Substitutions in an antibody Fv directed at argininosuccinate lyase

The binder covers a surface of strands and flanking loops on argininosuccinate lyase from Betaproteobacteria, where acidic side chains lie among aromatic and aliphatic patches. The target sequence may be one domain of the protein. All structures and binding outcomes here are predicted, and none has been measured.

Target: MLKKAVLLGFLVLSGVSHAADADFTLVNRTGYALNEVYISPTQKDNWGKDRLGSNQLLNGQARKFKFGDTKNCVQDIKVIFTDDGSEVEWEGLNLCELDKITLRYNRKTREVSADTE

Starting Fv: VH: EVQLVQSGAEVKKPGASVKVSCKASGYTDTTRPMHWVRQAPGQGLEWIGGIFPGSGNAKYRQKFQGRVTMTADTSTSTVYMELSSLRSEDTAVYYCARGFGPKRRTYTPKAFGVWGQGTLVTVSS VL: DVQVTQSPSSLSASVGDRVTITCRSSQSLTDDFLFPGLSWYLHKPGKAPQLLIYEASNRASGVPDRFSGSGSGTDFTLTISSLQPEDFATYYCMQSKTFIRTFGQGTKVEIK

In silico complex, binder last:
């Protein structure tokens, strides 16, 4: 009885509070190059610096972004496409609950999607 | 609403260079691409180039490649266009322009909804 | 570069007339990445250009209802349903399919 209760306490090890690790991989499968990537806490009015620097993220490429342990799990992402300067954003992504975001483009709907896993 | 305020008129001799500034006043999204457009007397609007301010990456119309340089200072919300080896046909009003819309949205229209007041550059021998 | 060509180069009209200006692109502008890459501008001497229509058919804020845009593919039209005195100006289309923008040569609308 008591030992089973202790095991339940260990299951709370899902205090995986280490899930505060907001590191993730961004995969570009849109068919188009990204000139800029911005990642910022949801309520900030400032995007900060481009996370690609002077580089691009080409179609088929992936980039790891490291945030480590953070209390700011919920972030917004904006990308700017090289070919026409189009901007797309996603708000309220919990980076501590995902490892990978794949960007895709649907030509029928003309929508860029962000698939999380 | 964003306003784009450009530097004042300039008079230059052939062969000189000119550097025109464009400052975003009231602007809150410093990542938005900025473009430069000119109009020479009796001519139409002509796109010169554009810059991604966050990276400093720029693209230019081929006829200006090698004579134009665009730069950005995001700390002051200012972009610059420098045109070198000036000729009389470079006499024009130079405009900065960019897309419009709220600072954080799902998308920002690519059309030029915000324009600077224009900078007259006169190149005379 | 994607080219755009306007027609006519100029026209004369009276207040109250219906005016139609066309813009033809060397490549389709409606297979653009997200939205149609065609916009229309009004330009008067001594003033900055003013956006009228974006994404082929969307009226910019503050632009009167008499201005409308239409078209798809390579063929686009700006229509002024009833010309007003303040509408005598030069009109430009612009493609934004590419980061390198291209303007049409302009259409001057003059008083008859």
């Amino acid at each position: 009885m008591l030992k089973k209760a202790v095991l339940l306490g260990f299951l709370v090890l899902s205090g995986v509070s280490h899930a505060a690790d907001a590191d993730f991989t961004l995969v570009n499968r849109t068919g188009y190059a990204l000139n800029e990537v911005y990642i910022s806490p949801t309520q900030k009015d400032n995007w900060g610096k481009d996370r690609l620097g002077s580089n691009q993220l080409l179609n088929g490429q992936a980039r790891k972004f490291k945030f480590g342990d953070t209390k700011n799990c919920v972030q917004d992402i904006k990308v700017i496409f090289t070919d026409d300067g189009s901007e797309v954003e996603w708000e309220g992504l919990n980076l501590c609950e995902l490892d990978k975001i794949t960007l895709r483009y649907n030509r029928k709907t003309r929508e860029v999607s962000a698939d999380t896993e | 609403e964003v306003q784009l305020v450009q530097s004042g008129a300039e008079v230059k001799k052939p062969g000189a260079s000119v550097k025109v500034s464009c400052k975003a006043s009231g602007y809150t999204d410093t990542t938005r691409p900025m473009h430069w457009v000119r109009q020479a007397p009796g001519q139409g609007l002509e796109w010169i180039g554009g810059i991604f301010p966050g990276s400093g990456n720029a693209k230019y119309r081929q006829k200006f490649q090698g004579r134009v340089t665009m730069t950005a200072d995001t700390s002051t919300s200012t972009v610059y266009m420098e045109l070198s080896s000036l000729r009389s046909e470079d006499t024009a009003v130079y405009y900065c322009a960019r897309g419009f819309g709220p600072k954080r949205r799902t998308y920002t229209p690519k059309a030029f909804g915000v324009w600077g007041q224009g900078t007259l550059v006169t190149v005379s021998s | 570069d994607v080219q755009v060509t306007q027609s006519p180069s100029s026209l004369s009209a009276s207040v109250g007339d219906r005016v139609t200006i066309t813009c033809r692109s060397s490549q389709s502008l409606t297979d653009d990445f997200l939205f149609p890459g065609l916009s229309w501008y009004l330009h008067k001497p001594g003033k900055a250009p003013q956006l009228l229509i974006y994404e082929a058919s969307n009226r910019a804020s503050g632009v009167p209802d008499r201005f409308s845009g239409s078209g798809s593919g390579t063929d686009f039209t700006l229509t002024i349903s009833s010309l007003q005195p303040e509408d005598f100006a030069t009109y430009y289309c612009m493609q934004s399919k590419t980061f390198i923008r291209t303007f049409g040569q302009g259409t001057k609308v003059e008083i008859k």

Binder residues carry H: for the heavy chain or L: for the light chain, and target residues have no prefix. Numbering is sequential along each chain and follows no antibody scheme.

At the start, CDR-H1 lies against Y38, W47, K78, I80 and E87, while CDR-H2 covers N35 and E36. CDR-H3 runs along the strand bearing E87 and E89, and the light chain reaches D84, Y105 and R110. Each design is made from, and compared with, the best so far, called the parent sequence.

1. H:G54H, in CDR-H2, is predicted to bind far worse. The glycine only grazes E36, Y38 and D50, and with histidine the complex cannot be modelled reliably. A ring may be too large here, or the loop may need the backbone freedom of glycine. The parent sequence stays as it is.

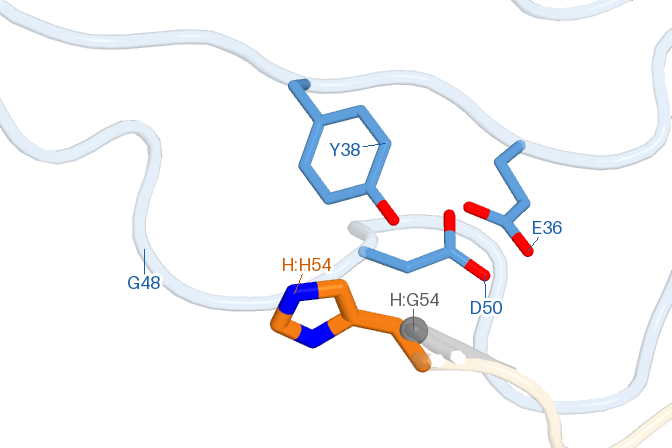
H:G54H, with the old residue in gray, the new in orange, and target residues E36, Y38, G48 and D50 in blue. Here and below, any dashes link polar atoms that lie close in one sampled model; only those that persist from model to model count as bonds in the text.

2. H:T31R, in CDR-H1, ranks worse. Both side chains rest against Y38 and W47, but arginine trades threonine's hydrogen bond to K78 for one to the G48 backbone. New backbone hydrogen bonds from H:G54 to Y38 and H:T108 to E87 do not compensate. A short hydroxyl side chain probably suits the neighborhood of K78 better than another positive charge, and threonine is kept.

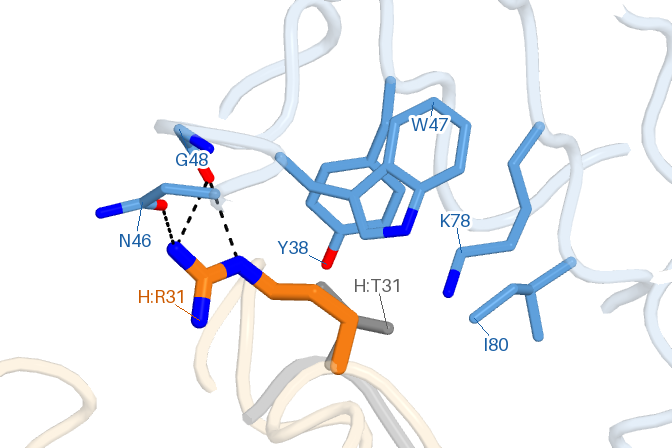
H:T31R beside target residues Y38, W47, G48 and K78.

3. With H:N57E, H:Y107I and L:F33M together, predicted affinity is higher. In CDR-H2, glutamate keeps the hydrogen bond to N35 but loses that to the S54 backbone. In CDR-H3, tyrosine only brushes E87, whereas isoleucine settles against the hydrophobic F81 and V112. In CDR-L1, phenylalanine covers that same pair along with Y32 and Y105, whereas methionine merely skims the two tyrosines. The patch thus passes from the light chain to the heavy chain. Elsewhere, CDR-H1 gains packing on G85 and E87, and CDR-H2 lets go of T82. Isoleucine may fit the patch better, but no substitution can be credited alone. All three enter the parent sequence.

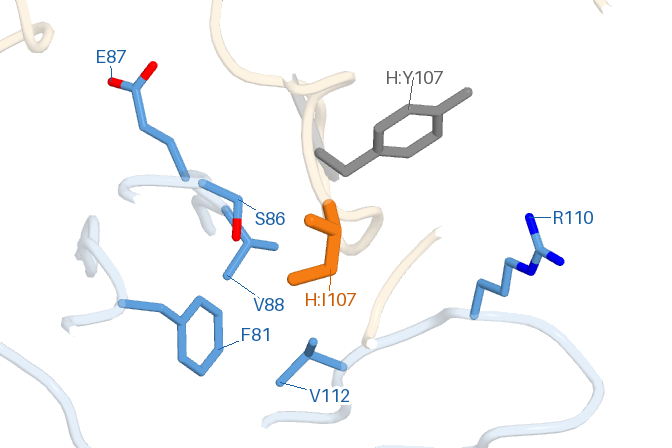
H:Y107I near target residues F81, E87, R110 and V112, with the old binder laid onto the new pose.

4. H:F100V, in CDR-H3, is expected to give a weaker binder. Phenylalanine makes only marginal contact with E87, and valine has no consistent target partner. So small a difference hardly explains the result, though the ring may help support the loop. The substitution is dropped.

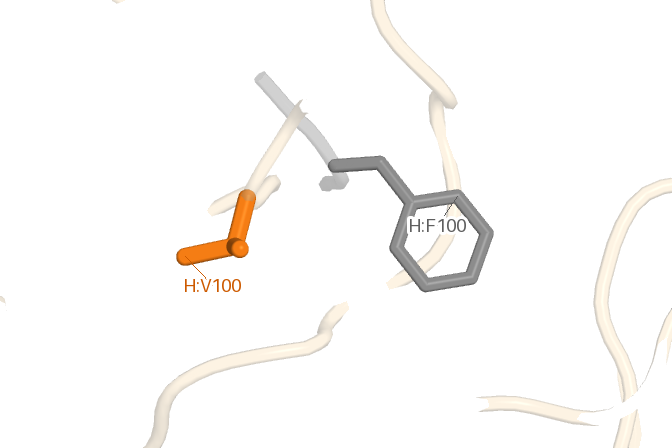
H:F100V, with no target residue close enough to draw.

5. The combination of H:T31Y, H:G54M and H:P102N ranks far worse. It alters the threonine that meets Y38, W47 and K78, the glycine near E36, and a CDR-H3 proline that rests on E89. No dependable complex emerges to show new contacts. Design 1 makes the loss of glycine a plausible cause, although the other substitutions may contribute. None is kept.

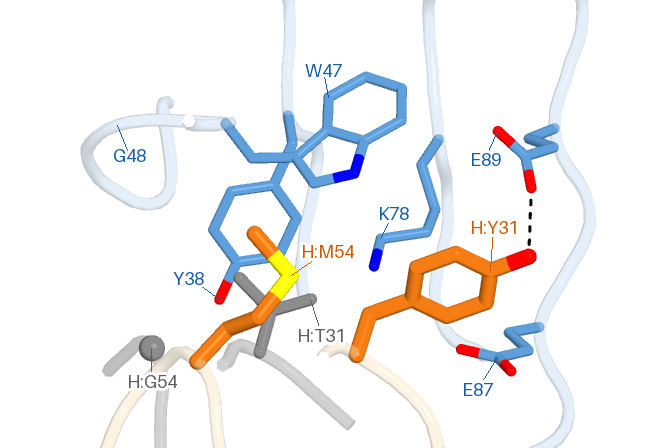
H:T31Y and H:G54M with target residues Y38, W47, G48 and K78.

6. Predicted affinity is far lower with H:R32H, H:F52Q and H:I107D. In the parent sequence, H:R32 forms a salt bridge with E87, H:F52 lies over N35, E36 and I80, and H:I107 covers F81 and V112. The variant's placement on the target is uncertain. Burying aspartate against a hydrophobic patch is generally costly, and glutamine lacks phenylalanine's broad nonpolar face, but these effects cannot be separated here. The parent sequence stands.

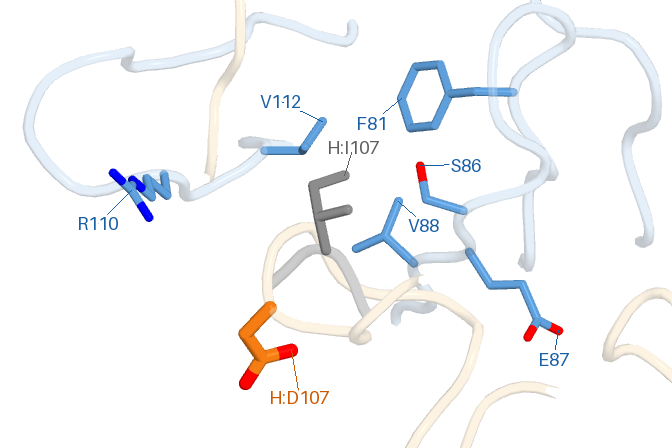
H:I107D near target residues F81, E87 and V112, with the variant laid onto the earlier design's pose.

7. H:P102D is predicted to bind worse. Proline leans on E89, while aspartate makes no lasting target contact, and nearby H:R105 loses its backbone hydrogen bonds with E89 and V112. Proline may hold CDR-H3 in shape for pairing with the strand, and an added negative charge may be repelled by E89. Proline remains.

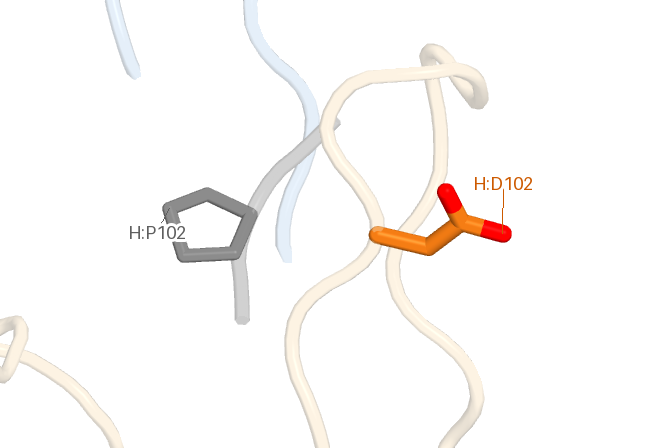
H:P102D, with the old binder laid onto the new pose and no target residue near enough to draw.

8. H:P33R, in CDR-H1, ranks far worse. The compact proline ring fits against I80, G85 and E87, and with arginine the prediction settles on no clear binding mode. Although E87 offers an opposite charge, the site probably lacks room for a long side chain, or the loop depends on proline's rigidity. The design is set aside.

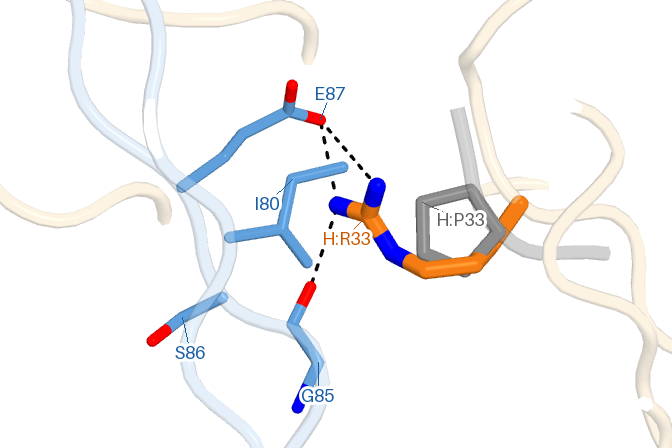
H:P33R with target residues I80, G85, S86 and E87.

9. A design carrying H:P33V, H:K110H and L:F99S is expected to be a much weaker binder. Besides the proline on I80, it replaces the lysine that forms a salt bridge with D84 and the CDR-L3 phenylalanine that lies against D84 and G85. The new model is too uncertain to assign contacts. Histidine is mostly uncharged and serine is small, so the hold around D84 and G85 may loosen from several sides at once. None of these is carried forward.

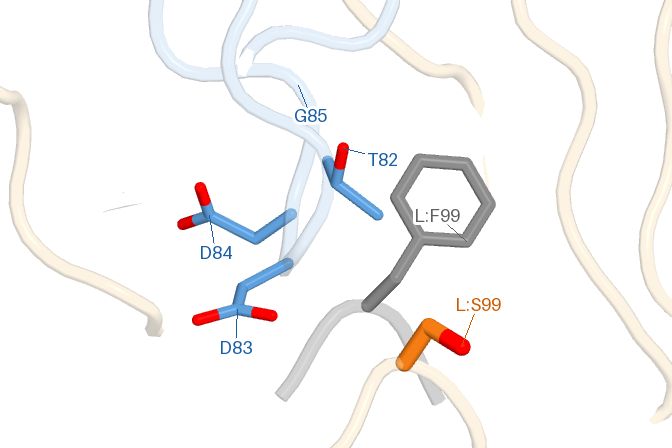
L:F99S beside target residues T82, D83, D84 and G85.

10. Together, H:R32N, H:R104F and L:E55D give a far lower predicted affinity. In the parent sequence, the arginines form salt bridges with E87 and E91, respectively, and L:E55 in CDR-L2 just reaches R110. The variant yields no trustworthy complex. Removing two positive charges opposite an acidic surface is a reasonable explanation, but each substitution's share is unknown. The parent sequence is unchanged.

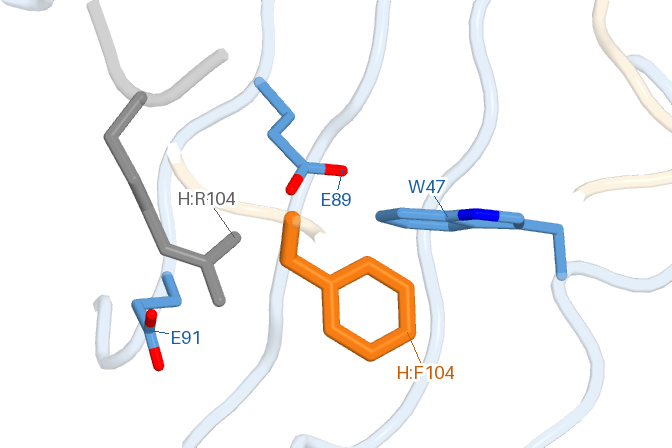
H:R104F with target residues W47, E89 and E91, the variant laid onto the earlier design's pose.

11. L:L34P, in CDR-L1, ranks better. Leucine has no regular contact with the target, whereas proline lightly meets K108, and H:K110 gains packing against S86. These modest changes explain little, and the benefit may come from proline restricting the loop to a useful shape. This design becomes the parent sequence.

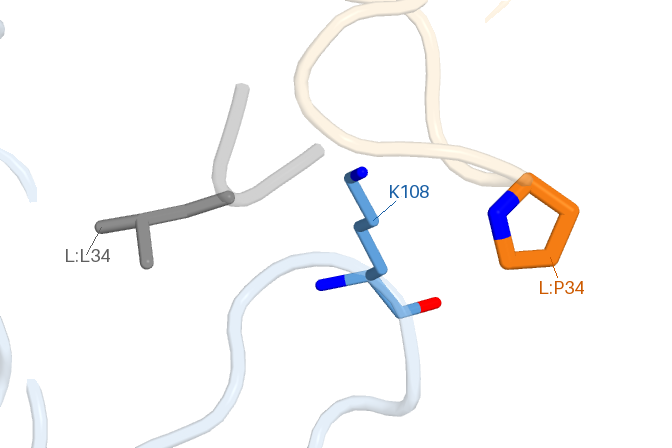
L:L34P near target residue K108, with the old binder laid onto the new pose.

12. H:S55K, in CDR-H2, is predicted to bind better. Serine packs and hydrogen-bonds with E36. Lysine lies along N35 and E36, forms a salt bridge with D50, and donates hydrogen bonds to the backbones of N35, G53 and N55. Its length appears to deliver a positive charge into a cluster of oxygen atoms, outweighing the lost contact of H:F52 with N35 and the closer approach of H:R32 to the like-charged K78. Lysine joins the parent sequence.

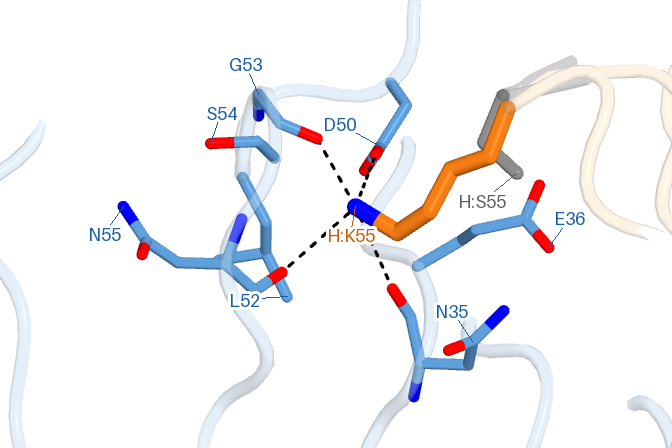
H:S55K among target residues N35, E36, D50, G53 and N55.

13. H:R32E leaves predicted affinity essentially unchanged. The charge reversal replaces the salt bridge to E87 with a like-charge pairing, but also removes the one with K78. H:P102 gains packing on K78, E87 and E89, while H:T31 leaves W47, H:P33 leaves E87, and H:T106 loses its backbone bond to E89. Gains and losses may cancel, which also cautions against blaming position 32 for designs 6 and 10. Arginine is retained.

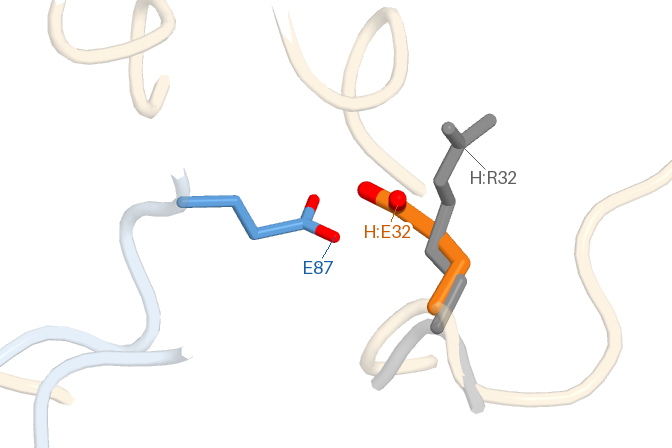
H:R32E beside target residue E87.

14. With H:G54I, the Fv ranks far worse. Glycine scarcely contacts E36 and Y38, whereas isoleucine packs against Y38. However, H:K55 shifts its packing from N35 to S54, and H:D29 comes near the like-charged E89. As with histidine, a bulky side chain probably disturbs the loop's shape or seating, at a cost that added contact does not repay. Glycine stays.

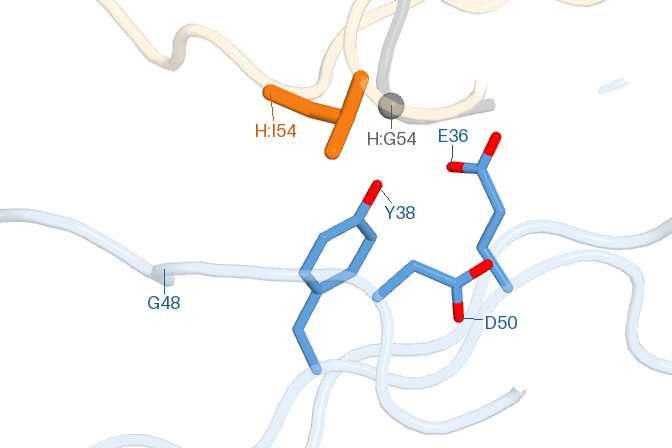
H:G54I with target residues E36, Y38, G48 and D50.

The best overall is design 12, which carries H:S55K, H:N57E, H:Y107I, L:F33M and L:L34P. It ranks far better than the starting Fv, and its interface is predicted with confidence.

Final Fv: VH: EVQLVQSGAEVKKPGASVKVSCKASGYTDTTRPMHWVRQAPGQGLEWIGGIFPGKGEAKYRQKFQGRVTMTADTSTSTVYMELSSLRSEDTAVYYCARGFGPKRRTITPKAFGVWGQGTLVTVSS VL: DVQVTQSPSSLSASVGDRVTITCRSSQSLTDDMPFPGLSWYLHKPGKAPQLLIYEASNRASGVPDRFSGSGSGTDFTLTISSLQPEDFATYYCMQSKTFIRTFGQGTKVEIK

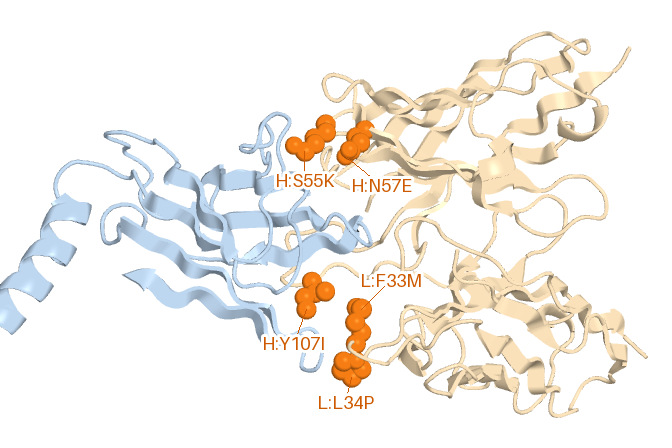
The final complex, with the target in pale blue, the binder in pale orange, and side chains that differ from the start as orange spheres.

On this target, the predictions favor compact residues where CDR-H1 and CDR-H2 approach the surface: threonine at H:31 against Y38, W47 and K78, proline at H:33 against I80, and glycine at H:54. They favor a long, positive lysine at H:55, where it can reach D50 and nearby backbone oxygens. Phenylalanine at H:100 and prolines at H:102 and L:34 are also preferred, possibly for loop shape.

The modelled interface further rests on backbone pairing of H:T106 and H:T108 with E89 and E87, a salt bridge from H:K110 to D84, and hydrophobic side chains at H:52, H:107 and L:99, with H:I107 finally lying against Y105, R110 and V112. Support for these side chains comes only from contacts and combined substitutions, so it is less certain. Either charge is tolerated at H:32. The predictions disfavor bulk at H:54, aspartate at H:102, and arginine at H:31 or H:33: even on this acidic surface, a positive charge appears to help only where its side chain fits.